Editing a nanobody against an Actinomycetes head-to-tail stopper

The target is the head-to-tail stopper from Actinomycetes: MTFPFPAGETVTVVRAPLVDDGYGNQARDWPAAARTPHDGCAVAQGSRGGEAFTGDRNAVLSDLQVFMRPGADVVATDRLEVRGRTYEVVGEPFDWSSPFTGVRFGTVVYCNRVEG

The starting nanobody, numbered sequentially rather than by an antibody scheme, is: EVQLLESGGGEVQPGGSLRLSCAASGFTFSYYIMSWYRQAPGKQREWVSTILASGITMYAESVKGRFTISRDNAKNTLYLQMSSLRAEDTAVYYCAKLQPRKYGSSGGPSYYWGQGTLVTVKP

Every structure and binding outcome here comes from prediction, and none has been measured.

Q: How would you characterise the impact of Gln99Ile on the bound state?

A: The predicted bound state is essentially unaltered, so the starting design remains the baseline. Gln99, in the binder's CDR3 loop, only grazes target Asp56, Ala59 and Val60, and isoleucine grazes just Asp56. Elsewhere, binder Tyr111 settles against target Trp96 while binder Lys102 loses its hydrogen bond to the backbone of target Arg57, changes that may offset each other.

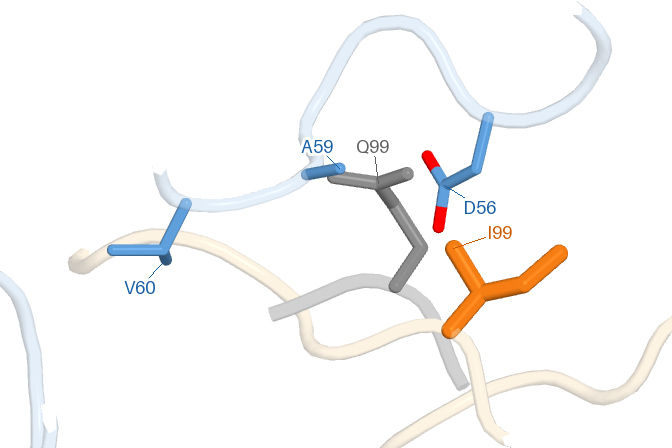
Gln99Ile near target Asp56, Ala59 and Val60, with the old side chain in gray, the new one in orange and target residues in blue. Each close-up shows one of several predicted models, with close polar atoms joined by dashes; the text follows the consensus of the predictions, so the two can differ.

Q: Judge the Tyr111Ile variant: does binding to the target drop?

A: Yes, predicted binding drops. Tyr111 in CDR3 makes only light contact with target Trp96, yet with isoleucine the binder cannot be placed reliably. The ring or its hydroxyl may matter more than that contact suggests.

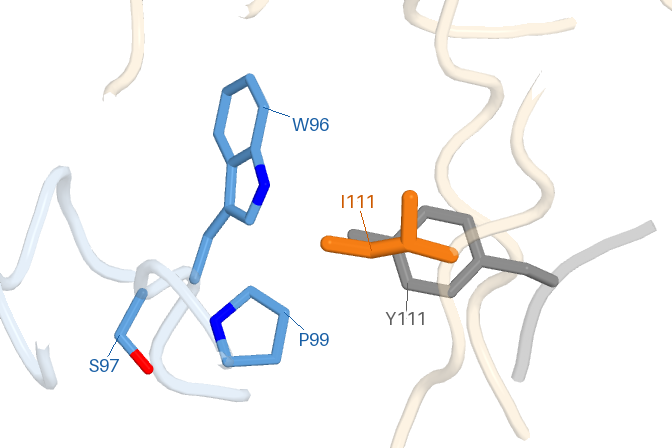
Tyr111Ile beside target Trp96, Ser97 and Pro99.

Q: Is Tyr103Phe favourable or unfavourable for binding?

A: Neither; it looks neutral in the prediction and is not kept. Tyr103 in CDR3 rests against target Ala76 and Gly91, and phenylalanine retains only Gly91. The hydroxyl and the Ala76 contact seem to contribute little.

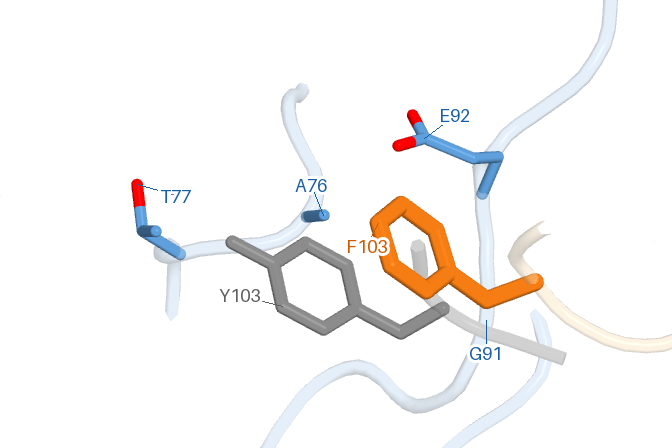
Tyr103Phe with target Ala76, Thr77, Gly91 and Glu92.

Q: Is this binder improved by Tyr31Asp/Ile33Arg?

A: It appears not; predicted binding worsens. In the baseline's CDR1, Tyr31 lies along target Gly46, Ser47 and Gly50 and makes a backbone hydrogen bond to target Gln65, while Ile33 leans on target Trp96. The variant has no dependable pose. Charges may be poorly tolerated where uncharged side chains were packed, but the blame cannot be divided between the edits.

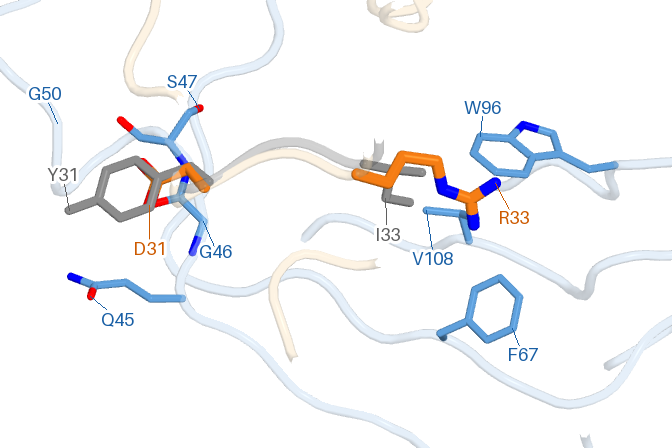
Tyr31Asp/Ile33Arg laid onto the earlier design's pose, near target Gly46, Ser47, Gly50 and Trp96.

Q: What does Ile33Leu do to the bound state?

A: Its modelled stability is about the same, and the baseline keeps Ile33. Leucine preserves the contact with target Trp96 and adds target Phe67, while binder Met58 trades Phe67 for Trp96. Similar hydrophobic side chains appear to share out this aromatic patch differently for no net gain.

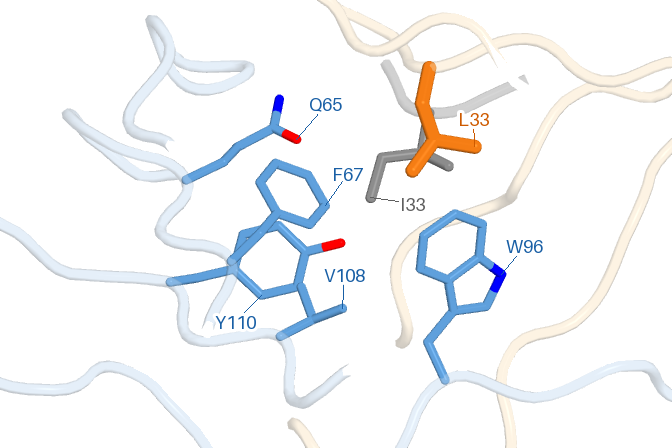
Ile33Leu among target Phe67, Trp96 and their neighbours.

Q: Does binding to the target drop with Tyr111Asp?

A: Yes, it is predicted to drop. The tyrosine that brushed target Trp96 becomes a short, negatively charged side chain, and the binder's placement turns uncertain. Since isoleucine also did worse, losing the tyrosine is a likelier cause than the charge alone.

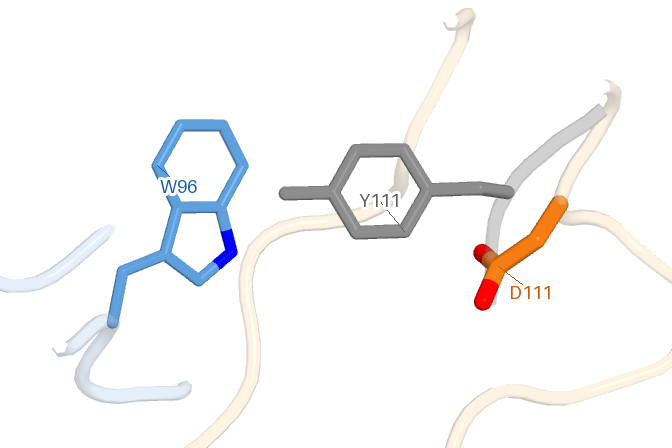
Tyr111Asp laid onto the earlier design's pose, next to target Trp96.

Q: Would you call Tyr31Asn favourable or unfavourable for binding?

A: Unfavourable, according to the prediction. Binder Tyr31 covers target Gly46, Ser47 and Gly50, and with asparagine no convincing pose emerges. Glycines leave the backbone exposed, and a broad ring probably lies against it better than a small amide can.

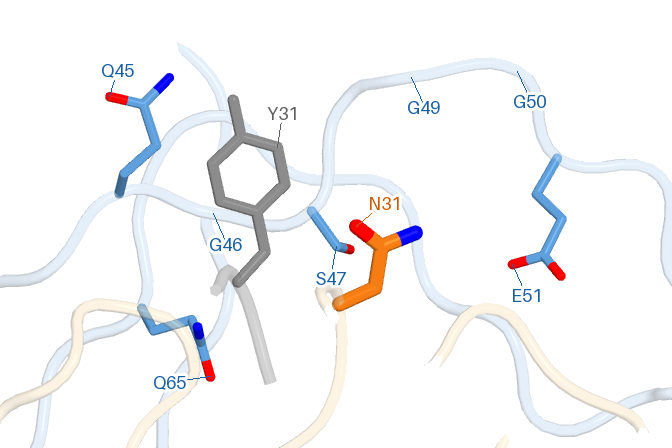
Tyr31Asn by target Gly46, Ser47, Gly50 and Gln65.

Q: Does Ile33Thr improve this binder?

A: It appears not; computed binding weakens. Binder Ile33 sits against target Trp96, whereas the threonine variant cannot be positioned with confidence. Leucine was tolerated here, so the site seems to need more hydrophobic bulk than the smaller, polar threonine offers.

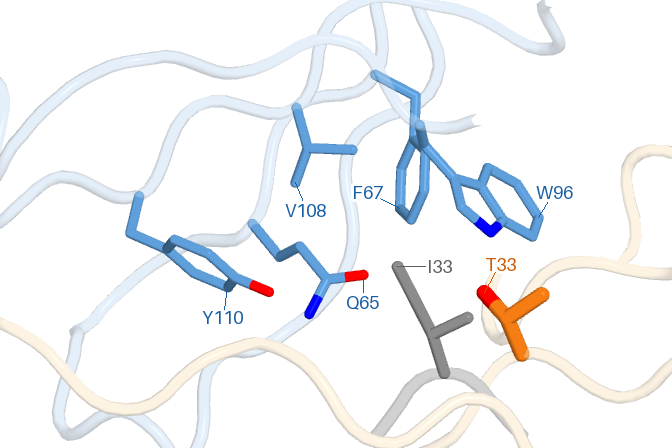
Ile33Thr with target Phe67, Trp96, Val108 and Tyr110.

Q: How would you characterise the impact of Tyr103Arg on the bound state?

A: The bound state is predicted to be greatly stabilised, and this variant becomes the baseline. Arginine gives up the tyrosine's contacts with target Ala76 and Gly91 and merely skims target Val90.

The gains lie elsewhere. Binder Thr28 forms a backbone hydrogen bond to target Asp56, binder Tyr32 packs against that same aspartate, and binder Ile33 takes over from Met58 against target Phe67. Since phenylalanine made little difference, replacing the ring with a flexible, charged chain may let the whole binder settle differently. The arginine's own contacts do not explain so large a gain.

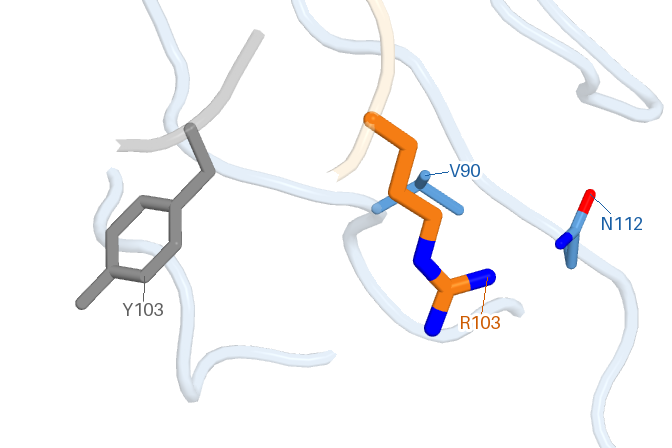
Tyr103Arg near target Val90 and Asn112, with the old binder laid onto the new pose.

Q: Judge Gln99Ile on this baseline: does binding drop?

A: Yes, predicted binding drops sharply. Binder Gln99 now lies against target Asn58 and hydrogen bonds to its backbone. Isoleucine keeps the packing, but its side chain cannot make the bond. The CDR1 contacts gained with Tyr103Arg also vanish, although binder Met58 regains target Phe67 and binder Arg101 meets target Phe94. A once neutral edit is now costly, probably because the glutamine has acquired a job.

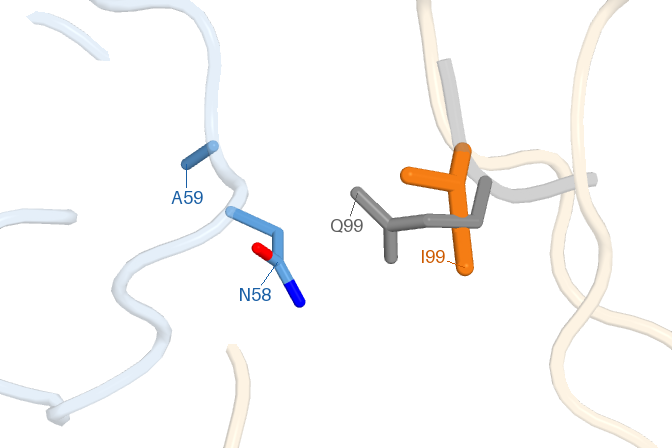
Gln99Ile beside target Asn58 and Ala59.

Q: With binder Arg103 in place, is Tyr111Asp favourable or unfavourable?

A: Strongly unfavourable, in the prediction. Binder Tyr111 now hydrogen bonds to target Trp96 and the backbone of target Ser97, and rests on target Pro99. Aspartate presumably lacks the reach and flat surface to do the same, and the variant has no reliable placement.

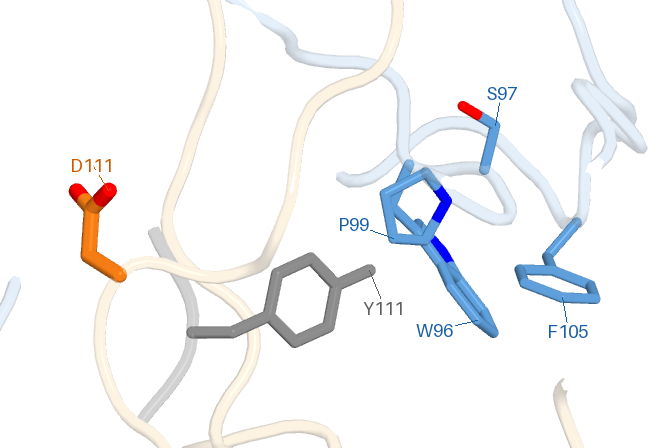
Tyr111Asp with target Trp96, Ser97, Pro99 and Phe105.

Q: Is this binder improved by Ile56Asn/Thr57Ala?

A: It appears not; modelled binding worsens. In CDR2, Ile56 contacts target Phe5 and Ala42, and asparagine holds only Phe5. Binder position 57 swaps a faint touch on target Met1 for one on Phe5, and binder Thr28 loses its bond to target Asp56. Either edit, or both, could be responsible.

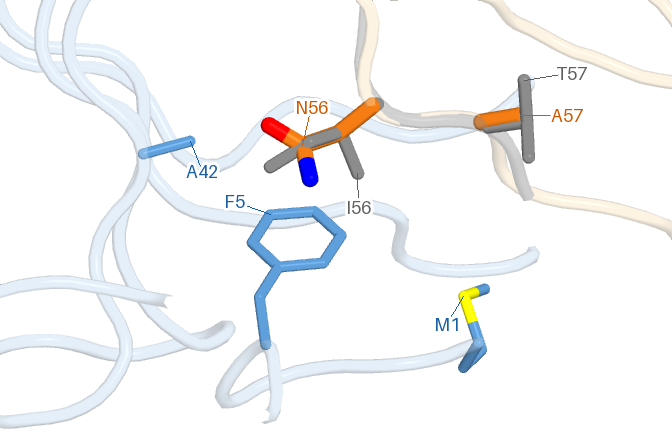
Ile56Asn/Thr57Ala near target Met1, Phe5 and Ala42.

Q: How does Ile56Ser/Arg103Lys affect the bound state?

A: The computed bound state is destabilised. Serine keeps target Phe5 but loses Ala42, and lysine lacks even the arginine's glancing contact with target Val90. The bond from binder Thr28 to target Asp56 goes too. Lysine preserves the positive charge, but the paired edits leave open whether it can stand in for arginine.

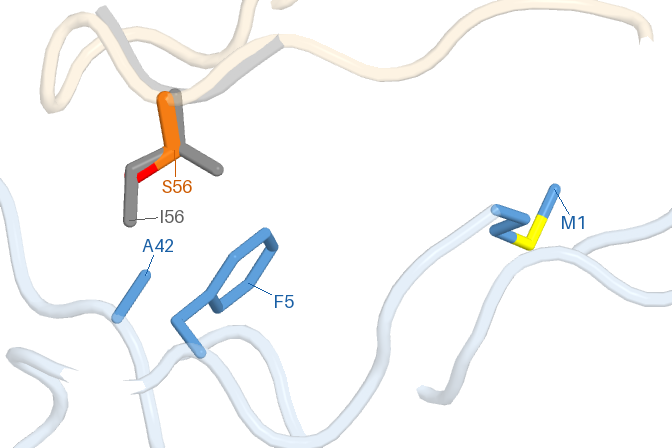
Ile56Ser with target Met1, Phe5 and Ala42.

Q: Judge the Ile56Trp variant: does binding to the target drop?

A: Yes, it is expected to drop. Tryptophan keeps target Phe5 and Ala42 and adds Pro4, while binder Tyr31 picks up target Gln45. However, target Asp56 loses its hydrogen bonds with binder Thr28 and Tyr32, along with the Tyr32 packing. The bulky ring may win local contact at the cost of shifting CDR1.

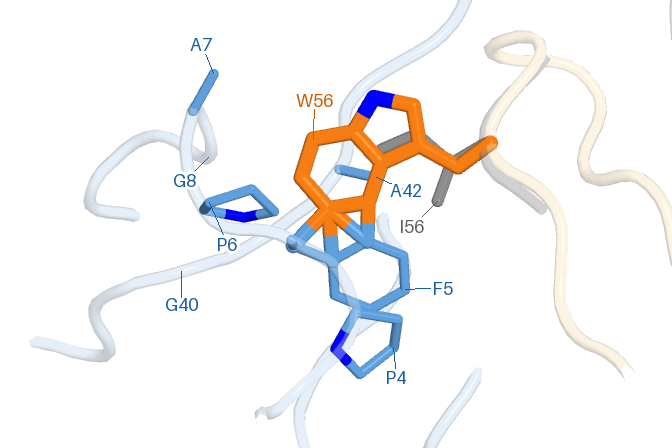
Ile56Trp among target Pro4, Phe5, Ala42 and nearby residues.

Q: Is Ile56Asn/Gly108Gln favourable or unfavourable for binding?

A: Favourable, by prediction, and both edits enter the baseline. Asparagine again touches target Phe5 without Ala42, and position 108 in CDR3 has no lasting target contact before or after. Binder Met58 replaces Ile33 against target Phe67, and target Asp56 loses its bond with binder Thr28 and its packing with binder Tyr32.

These contacts do not account for the gain. Glutamine might restrain a loop that glycine left flexible, but this variant cannot separate the edits.

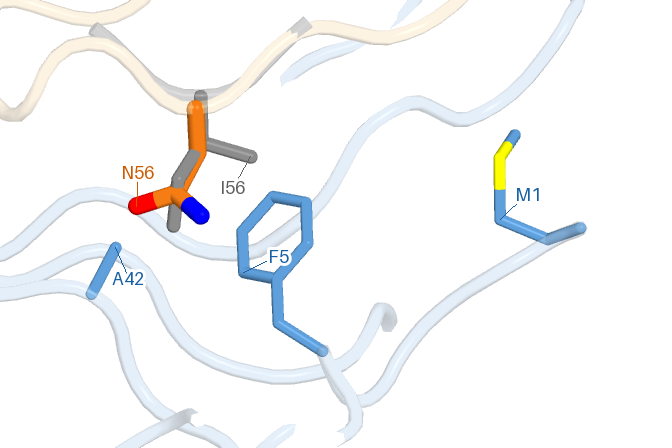
Ile56Asn beside target Met1, Phe5 and Ala42.

Q: Does Leu52Val/Pro100Ile improve this binder?

A: It appears not; predicted binding is far worse. Shortening Leu52 in CDR2 keeps target Phe67 but loses Phe5. In CDR3, replacing Pro100 keeps target Phe94 and Tyr110 but exchanges Val60 for Val108. Binder Tyr31 also loses a hydrogen bond to the backbone of target Gly50. Both new residues are hydrophobic, so the trouble may be lost reach, lost proline rigidity or both.

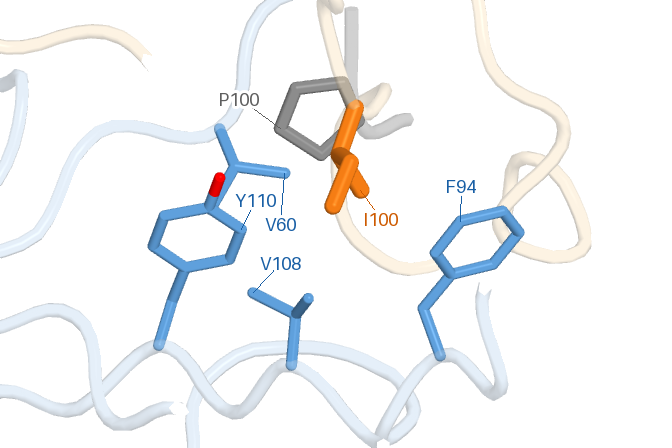
Pro100Ile with target Val60, Phe94, Val108 and Tyr110.

Q: How would you characterise the impact of Ser30Arg on the bound state?

A: The modelled bound state is stabilised, and Arg30 joins the baseline. Neither residue at this CDR1 position contacts the target consistently, and binder Tyr31 loses its bond to the backbone of target Gly50, so the contacts offer no explanation. Longer-range attraction to nearby target Glu51 is one possibility.

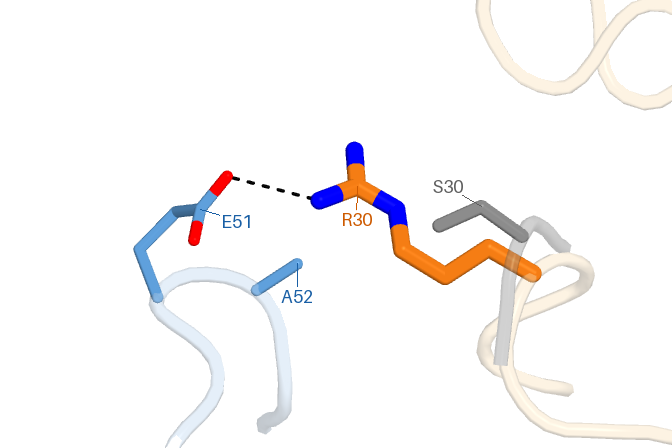
Ser30Arg near target Glu51 and Ala52.

Q: Does binding to the target drop with Met58Trp?

A: Yes, computed binding drops. Met58 in CDR2 nestles among target Phe3, Phe5, Trp96 and Phe105. Tryptophan touches the same residues, and binder Ser54 gains a contact with target Ala44. With no partner lost, the cause is unclear, though flexible methionine may fit between these rings better than a rigid indole.

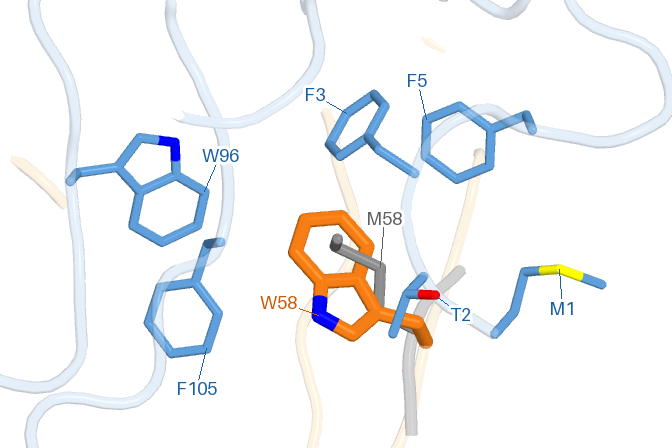
Met58Trp among target Phe3, Phe5, Trp96 and Phe105.

Q: Would you call Asn56Ile favourable or unfavourable for binding?

A: It is predicted to be strongly unfavourable. In this baseline binder Asn56 reaches both target Phe5 and Ala42, while the restored isoleucine meets only Phe5. This isolates a preference for asparagine alongside binder Arg30 and Gln108, although the lost contact seems small for so large an effect.

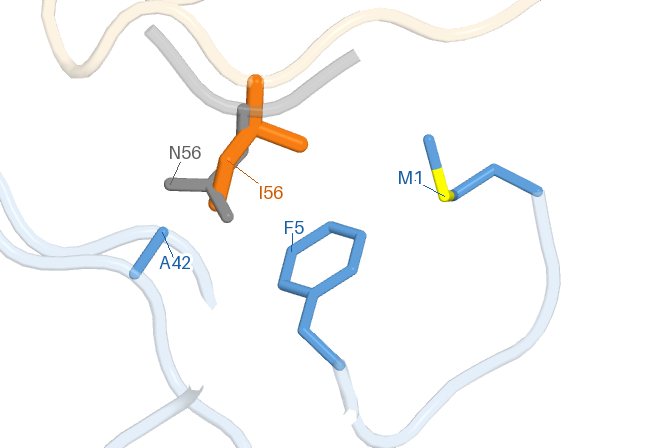
Asn56Ile with target Met1, Phe5 and Ala42.

The best design overall carries Ser30Arg/Ile56Asn/Tyr103Arg/Gly108Gln. It is predicted to bind far better than the starting nanobody, with a confidently modelled interface.

Its sequence is: EVQLLESGGGEVQPGGSLRLSCAASGFTFRYYIMSWYRQAPGKQREWVSTILASGNTMYAESVKGRFTISRDNAKNTLYLQMSSLRAEDTAVYYCAKLQPRKRGSSGQPSYYWGQGTLVTVKP

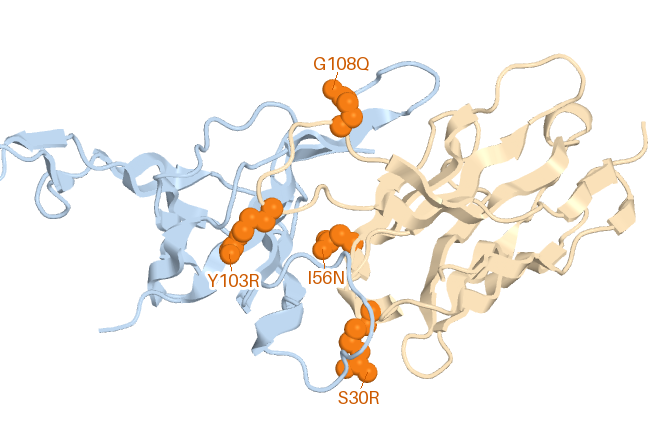
The whole final complex, with the target in pale blue, the binder in pale orange and side chains that differ from the start as orange spheres.

The predictions favour a binder that covers this target's aromatic surface with medium-sized hydrophobic side chains. Binder Ile33 and Leu52 meet target Phe67 and Trp96, binder Met58 sits among target Phe3, Phe5, Trp96 and Phe105, and binder Pro100 lies against target Val60, Phe94 and Tyr110. The unedited framework also takes part, with Tyr37, Gln44, Arg45 and Trp113 around target Phe100, and Trp47 on target Phe105.

Around that core, they favour side chains that combine fit with polarity: tyrosine at binder position 31 along target Gly46 and Ser47, tyrosine at 111 by target Ser97 and Pro99, and glutamine at 99 bonded to the backbone of target Asn58. Binder Tyr32, Arg101 and Lys102 add further hydrogen bonds. Arginine is preferred at 103 and 30 despite little direct contact, as is asparagine at 56 in the final setting, which includes Gln108.

The predictions argue against small or charged replacements at binder positions 31, 33 and 111, tryptophan at 56 or 58, the Leu52Val/Pro100Ile pair, and isoleucine at 99 once Arg103 is present. They do not reward extra contacts for their own sake, and an edit that looks harmless on one baseline can be costly on the next.